# Fitting a minibinder to a phage tail assembly protein

A methionine offers its flexible, nonpolar side chain from a helix of the target, a phage tail assembly protein from Bacillales. An 81-residue minibinder starts with its second helix against this methionine and its third beside a nearby target loop.

Target sequence: MTENKNIFKLSKSVNFDGKEYTELTLAFGELTGSDILAAEAQYLGTGGQPTVLETSKRFQAITAAKVAKVPVELIYQLSAKDFSKITMQVQNFLLA

Starting binder: SPLERRIRRARREMRRLRREARENGADEEDFELRANYVDNLLDRAEQVDPRKARALIADAERTIQEVRALIAEARLRNALQ

All structures here are computed rather than measured, so read every effect on binding as a prediction. Residues belong to the binder unless marked as the target's.

Initially, Leu33, Arg34 and Tyr37 surround that methionine, target Met88. Asp30 forms a salt bridge with target Lys85, Asn40 meets target Asn92 and Leu95, and Lys52, Ala55 and Leu56 cover the loop at target Thr51 and Val52. Each round makes replacements in the running best, and only improvements carry forward.

## Helix 3 and the target loop

Round 1. By your best estimate, does Glu66Gln strengthen, weaken or preserve binding?

Result: Preserves it, by this prediction. Both side chains only graze target Met88, so the charge seems to matter little. The starting design remains the running best.

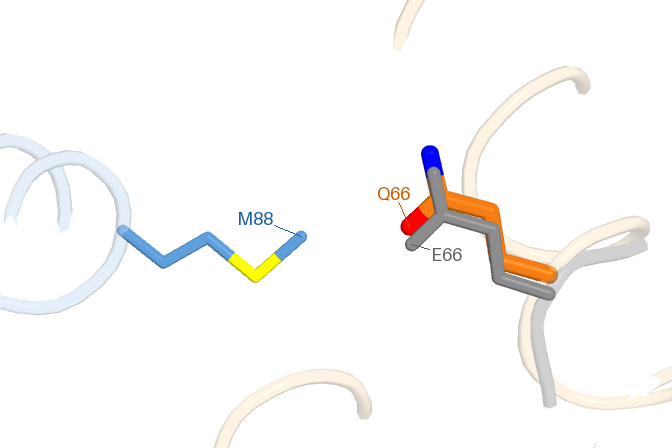
Glu66Gln beside target Met88, with the old side chain gray, the new one orange and the target's residues blue. Throughout, dashed lines are the polar contacts of just the one model drawn; the text counts only contacts that most of the models share.

Round 2. Is the Leu56Gln variant worse at binding than the running best?

Result: Yes, it is predicted to be worse. Leucine rests against target Val52, whereas glutamine lies against target Thr55, and Tyr37 loses its hydrogen bond to target Gln91. A polar amide is probably a poor partner for the loop's valine.

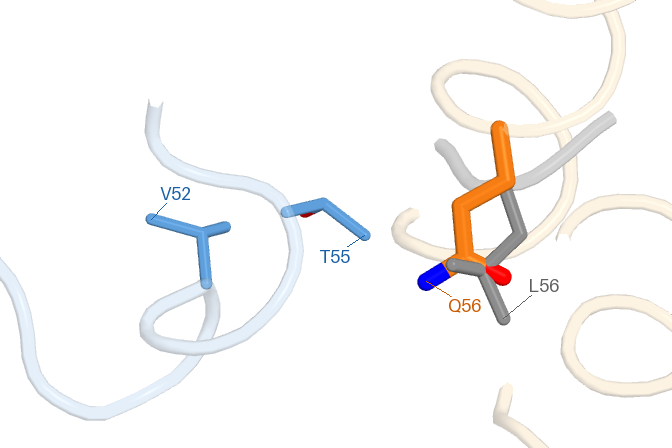
Leu56Gln with target Val52 and Thr55.

## Both helices across the site

Round 3. Could you tell me whether Asn40Asp+Leu56Val improves affinity?

Result: No, predicted affinity drops sharply, and no reliable bound arrangement emerges. In the running best, Asn40 hydrogen-bonds to target Asn92 and leans on target Leu95. Aspartate adds charge and removes a hydrogen-bond donor, while valine may fall short of target Val52. Either could be responsible.

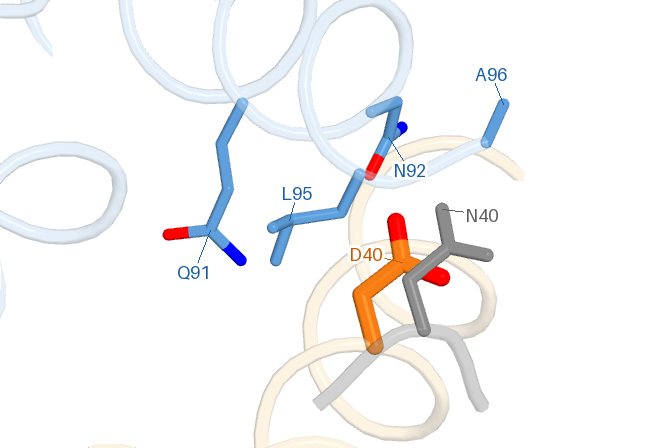
Asn40Asp with target Gln91, Asn92, Leu95 and Ala96.

Round 4. Does Asn40Gln+Arg44Lys leave the target bound more firmly?

Result: No, less firmly in the model. Gln40 still touches target Leu95 and now hydrogen-bonds to the backbone of target Asn92. One turn along helix 2, Lys44 gives up arginine's faint contacts with target Glu54, Leu94 and Leu95. Altered reach at either position may explain the loss.

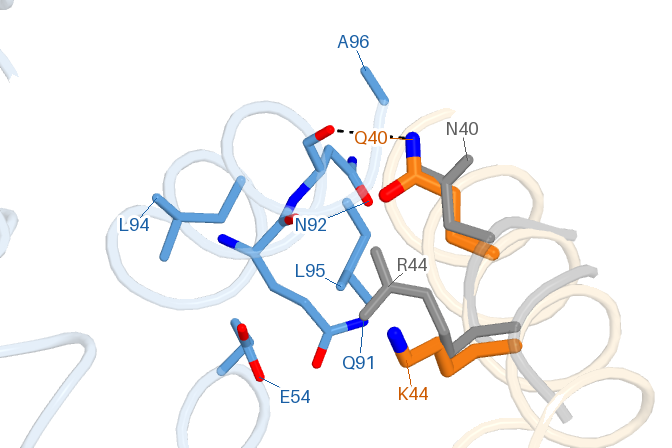
Asn40Gln+Arg44Lys with target Glu54, Asn92, Leu94 and Leu95.

Round 5. Would you expect Leu56Gln+Glu66Ala to strengthen, weaken or preserve binding?

Result: Weaken it, by this computed estimate. Gln56 only brushes target Thr55, both it and Lys52 lose their hold on target Val52, and Ala66 has no lasting contact. Tyr37 gains a hydrogen bond to target Lys57, apparently too little compensation.

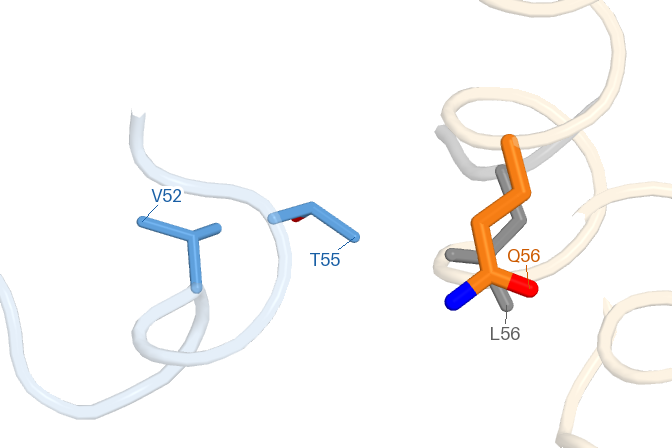
Leu56Gln with target Val52 and Thr55.

Round 6. Is Tyr37Phe worse at binding than the running best?

Result: No, it is predicted to be far better, and becomes the running best. Removing the hydroxyl costs the hydrogen bond to target Gln91. However, the ring stays against target Met88 and Gln91 and now also presses on target Asn92, with which the residue keeps a backbone hydrogen bond.

Further along helix 2, Leu41 and Arg44 settle against target Leu95, and Arg44 hydrogen-bonds to its backbone. A hydroxyl needs room and is costly to strip of water, so its removal may let the helix seat more closely.

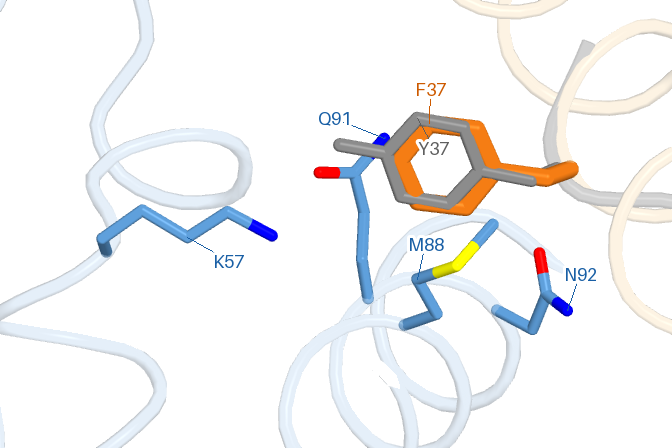
Tyr37Phe with target Lys57, Met88, Gln91 and Asn92.

Round 7. Does Leu56Arg improve affinity for the target?

Result: No, computed affinity falls steeply, and the binder cannot be placed with confidence. A long, charged side chain replaces the leucine against target Val52. As with glutamine, the loss of a nonpolar partner is a likely cause.

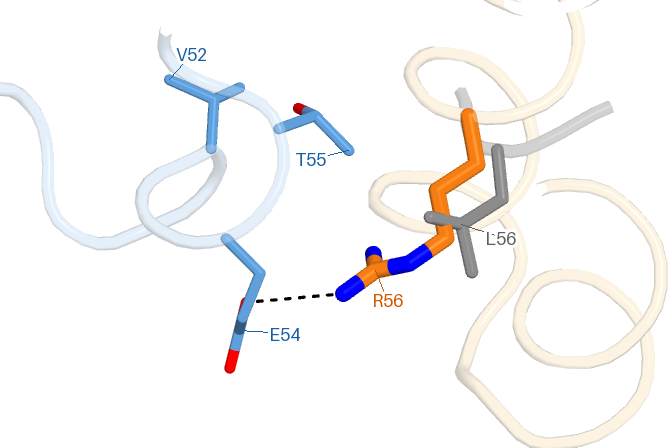
Leu56Arg with target Val52, Glu54 and Thr55.

Round 8. Is the target held more firmly with Asn40Ser+Lys52Ile?

Result: No, much less firmly, by prediction, with no dependable complex to inspect. Serine may be too short to reach target Asn92 and Leu95, and branched isoleucine may fit target Val52 less well than flexible lysine. Their effects cannot be separated.

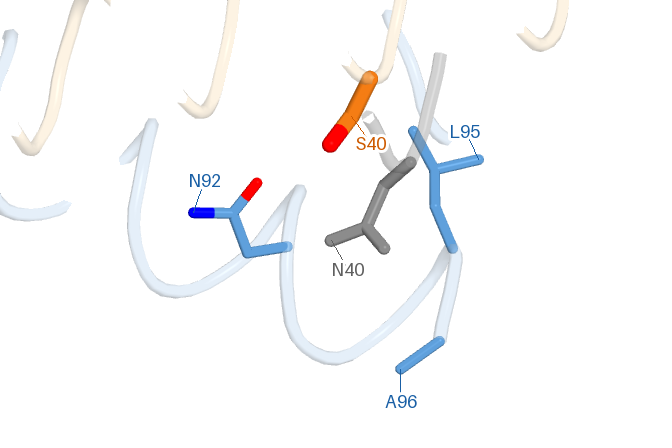
Asn40Ser with target Asn92, Leu95 and Ala96.

## Helix 2 around the target methionine

Round 9. What is your estimate for Leu33Phe+Lys52Met: stronger, weaker or preserved binding?

Result: Far weaker, by this prediction, and the binding position becomes uncertain. Leu33 nestles among target Lys85, Met88 and Gln89, where a rigid ring may be too bulky. Methionine also removes a charge beside target Val52, so the cause remains open.

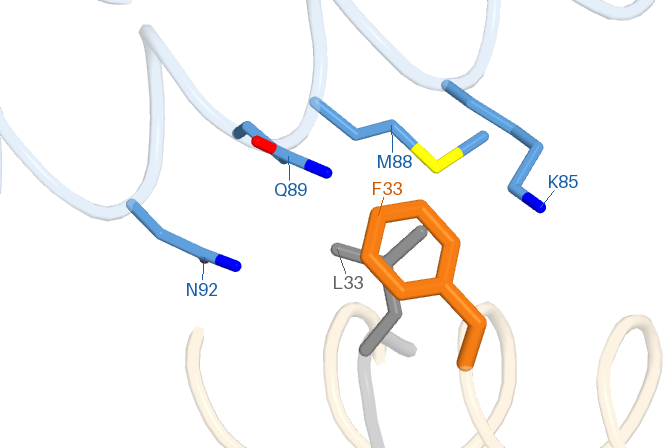
Leu33Phe with target Lys85, Met88, Gln89 and Asn92.

Round 10. Does Leu33Met+Arg51Trp bind worse than the running best?

Result: Yes, far worse in the model, which finds no convincing placement. Methionine stays nonpolar but lacks leucine's branched shape beside target Met88. On helix 3, bulky tryptophan replaces an arginine that only skims target Thr51. Either could upset the fit.

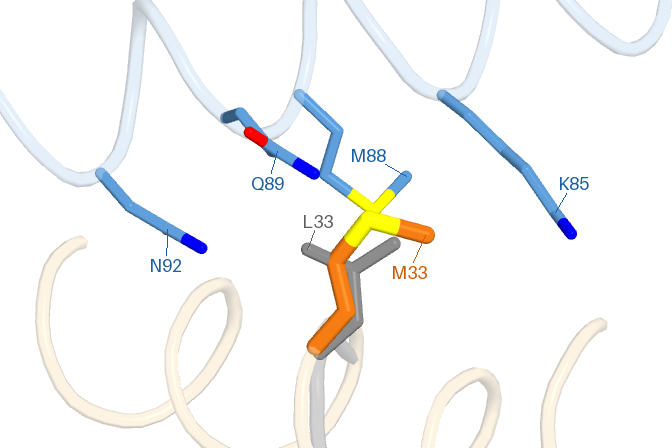
Leu33Met with target Lys85, Met88, Gln89 and Asn92.

Round 11. Can you say whether Phe37Met+Asn40Tyr improves affinity?

Result: No, expected affinity drops greatly, leaving no trustworthy bound structure. The pair removes the ring against target Met88 and Gln91 and puts a large ring where a small amide meets target Asn92. Lost packing and crowding are both plausible.

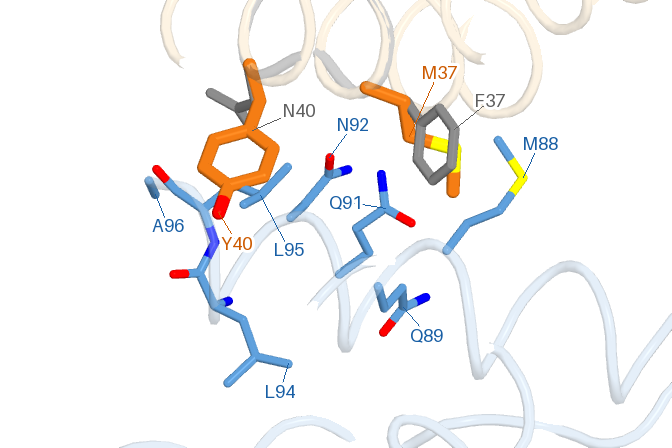
Phe37Met+Asn40Tyr, overlaid on the earlier design's pose, with target Met88, Gln91, Asn92 and Leu95.

Round 12. Does Leu33Gln+Leu41Arg give a firmer hold on the target?

Result: No, the predicted hold is much looser, and the geometry is unresolved. Polar side chains replace the leucines against target Met88 and Leu95, perhaps weakening nonpolar packing, though neither replacement is tested alone.

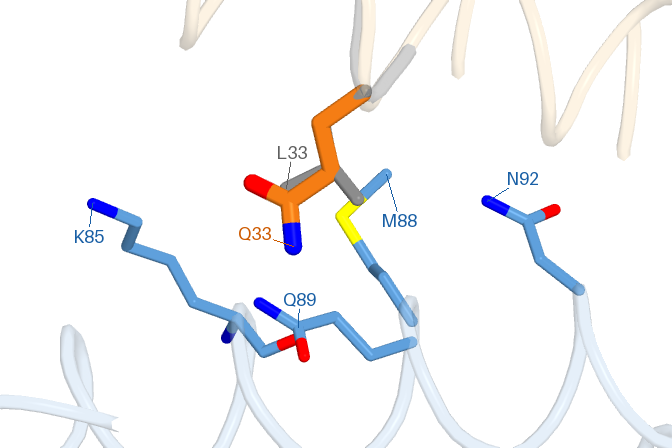
Leu33Gln, overlaid on the earlier design's pose, with target Lys85, Met88, Gln89 and Asn92.

## The margins of the interface

Round 13. Do you estimate that Asn36Thr+Ala55Val strengthens, weakens or preserves binding?

Result: Strengthens it, by this prediction, and both replacements join the running best. On helix 2, Thr36 sits against target Asn92, which asparagine only grazes. On helix 3, Val55 meets target Thr51 and Val52, whereas alanine by this stage scarcely reaches target Thr51. These small branched side chains probably fill gaps, but their separate shares are unknown.

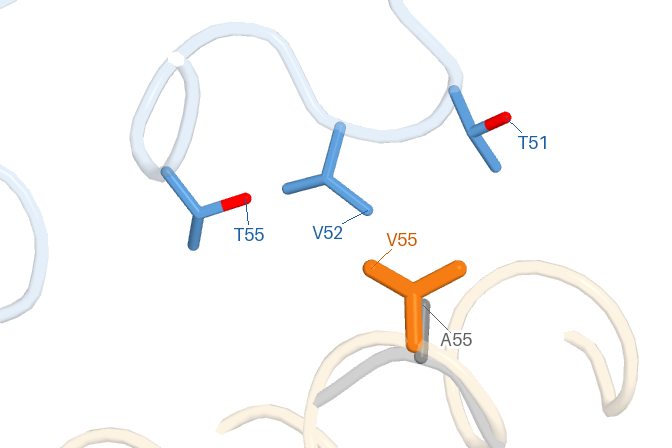
Ala55Val with target Thr51, Val52 and Thr55.

Round 14. Is the Ala35Ser variant a worse binder than the running best?

Result: No, they are predicted to be comparable. Neither side chain at this helix 2 position makes lasting contact with the target, which probably explains the tie. Ala35 stays.

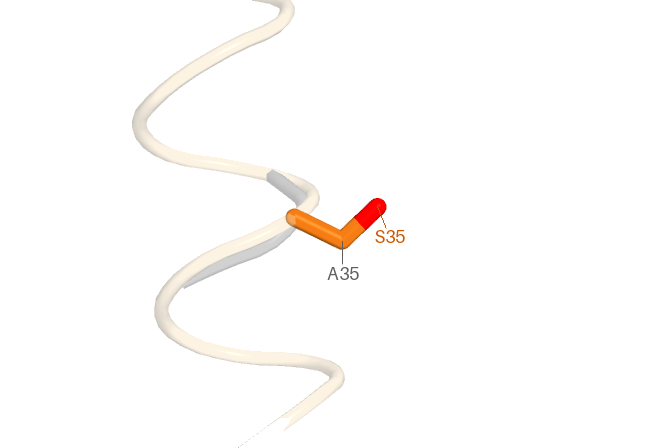
Ala35Ser, with no target residue near enough to draw.

## Around target Gln91 and its neighbors

Round 15. Would Leu41Asn+Asp43Arg improve this binder's affinity?

Result: Yes, predicted affinity improves, making this the running best. Asn41 trades leucine's packing against target Leu95 for a hydrogen bond to target Gln91, which Asp59 on helix 3 now bonds to as well. Arg43 brushes target Leu95 and Ala96, where aspartate has no stable contact.

Meanwhile, Asn40 loses its earlier hydrogen bond to target Asn92, though it bonds to that residue's backbone, and Arg44 loses its bond to the backbone of target Leu95. The new polar contacts may outweigh these losses, but neither replacement can take sole credit.

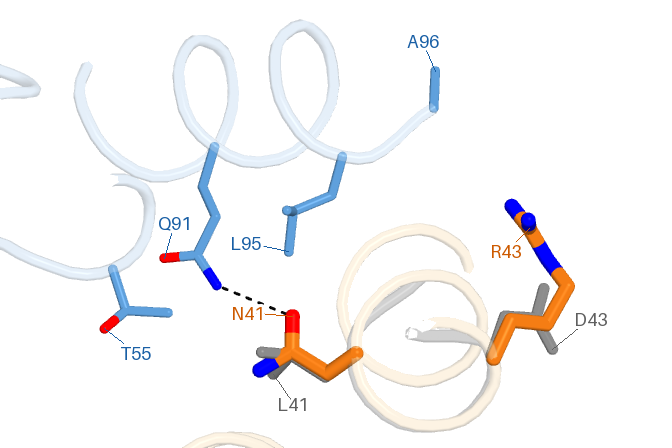
Leu41Asn+Asp43Arg with target Thr55, Gln91, Leu95 and Ala96.

Round 16. In your view, does Phe37Trp leave the target more firmly bound?

Result: No, far less firmly in the model. Tryptophan keeps contact with target Met88 and Gln91 and retains the backbone hydrogen bond, but no longer presses on target Asn92. Arg44 also loses the salt bridge to target Glu54 present in the running best. Like tyrosine, this larger side chain may hinder the seating of helix 2.

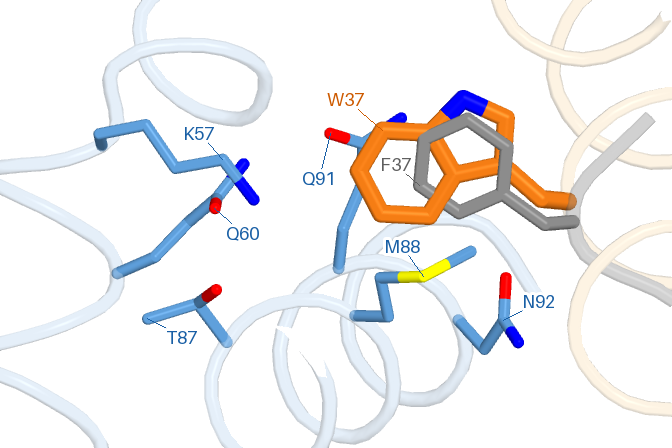
Phe37Trp with target Lys57, Met88, Gln91 and Asn92.

Round 17. Does Leu33Phe+Val55Leu strengthen, weaken or preserve binding?

Result: Weakens it greatly, by this computed estimate, with no credible docked arrangement. Both side chains grow, so crowding is possible at target Met88, at target Thr51 and Val52, or in both places.

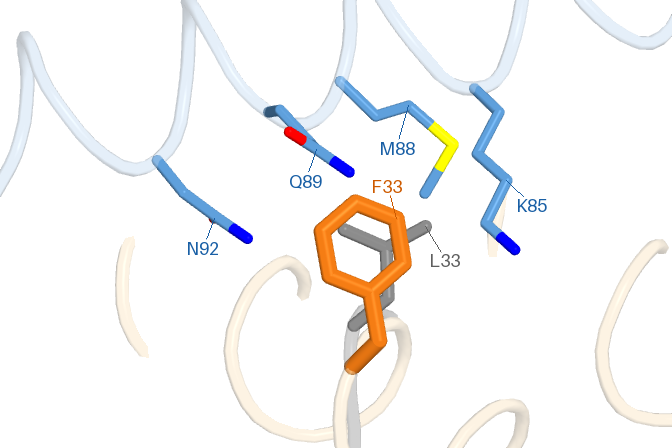
Leu33Phe with target Lys85, Met88, Gln89 and Asn92.

## The whole interface

The overall best design comes from round 15. It carries Asn36Thr+Tyr37Phe+Leu41Asn+Asp43Arg+Ala55Val and is predicted to bind far better than the start.

Final binder: SPLERRIRRARREMRRLRREARENGADEEDFELRATFVDNNLRRAEQVDPRKARVLIADAERTIQEVRALIAEARLRNALQ

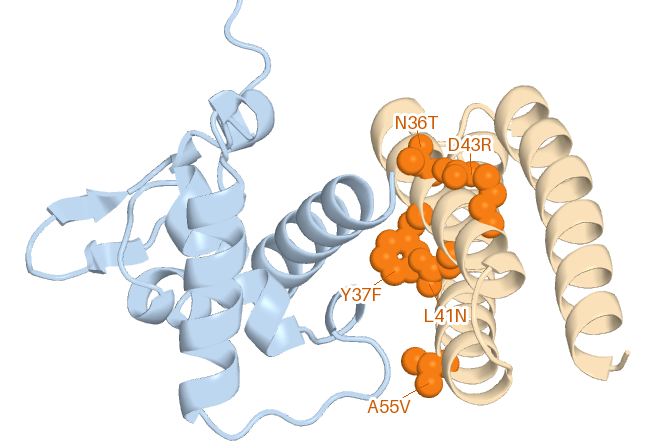
The final complex, with the target pale blue, the binder pale orange and side chains that differ from the start as orange spheres.

The predictions favor closely fitted nonpolar side chains around target Met88: leucine at binder position 33 and phenylalanine, rather than tyrosine or tryptophan, at 37. At target Thr51 and Val52, they favor nonpolar Val55 and Leu56, flanked by Arg51 and Lys52.

Polar contacts complete the modelled interface. Thr36 and Asn40 meet target Asn92, Asn41 and Asp59 hydrogen-bond to target Gln91, and Asp30 and Arg44 pair with target Lys85 and Glu54, respectively. Support for Thr36, Asn41, Arg43 and Val55 comes only from paired replacements.

Every variant altering Leu33, Asn40 or Lys52 fares worse, always alongside another replacement, so keeping them is the cautious choice. The clearest things to avoid, by these predictions, are a polar or charged side chain at 56 and anything larger than phenylalanine at 37.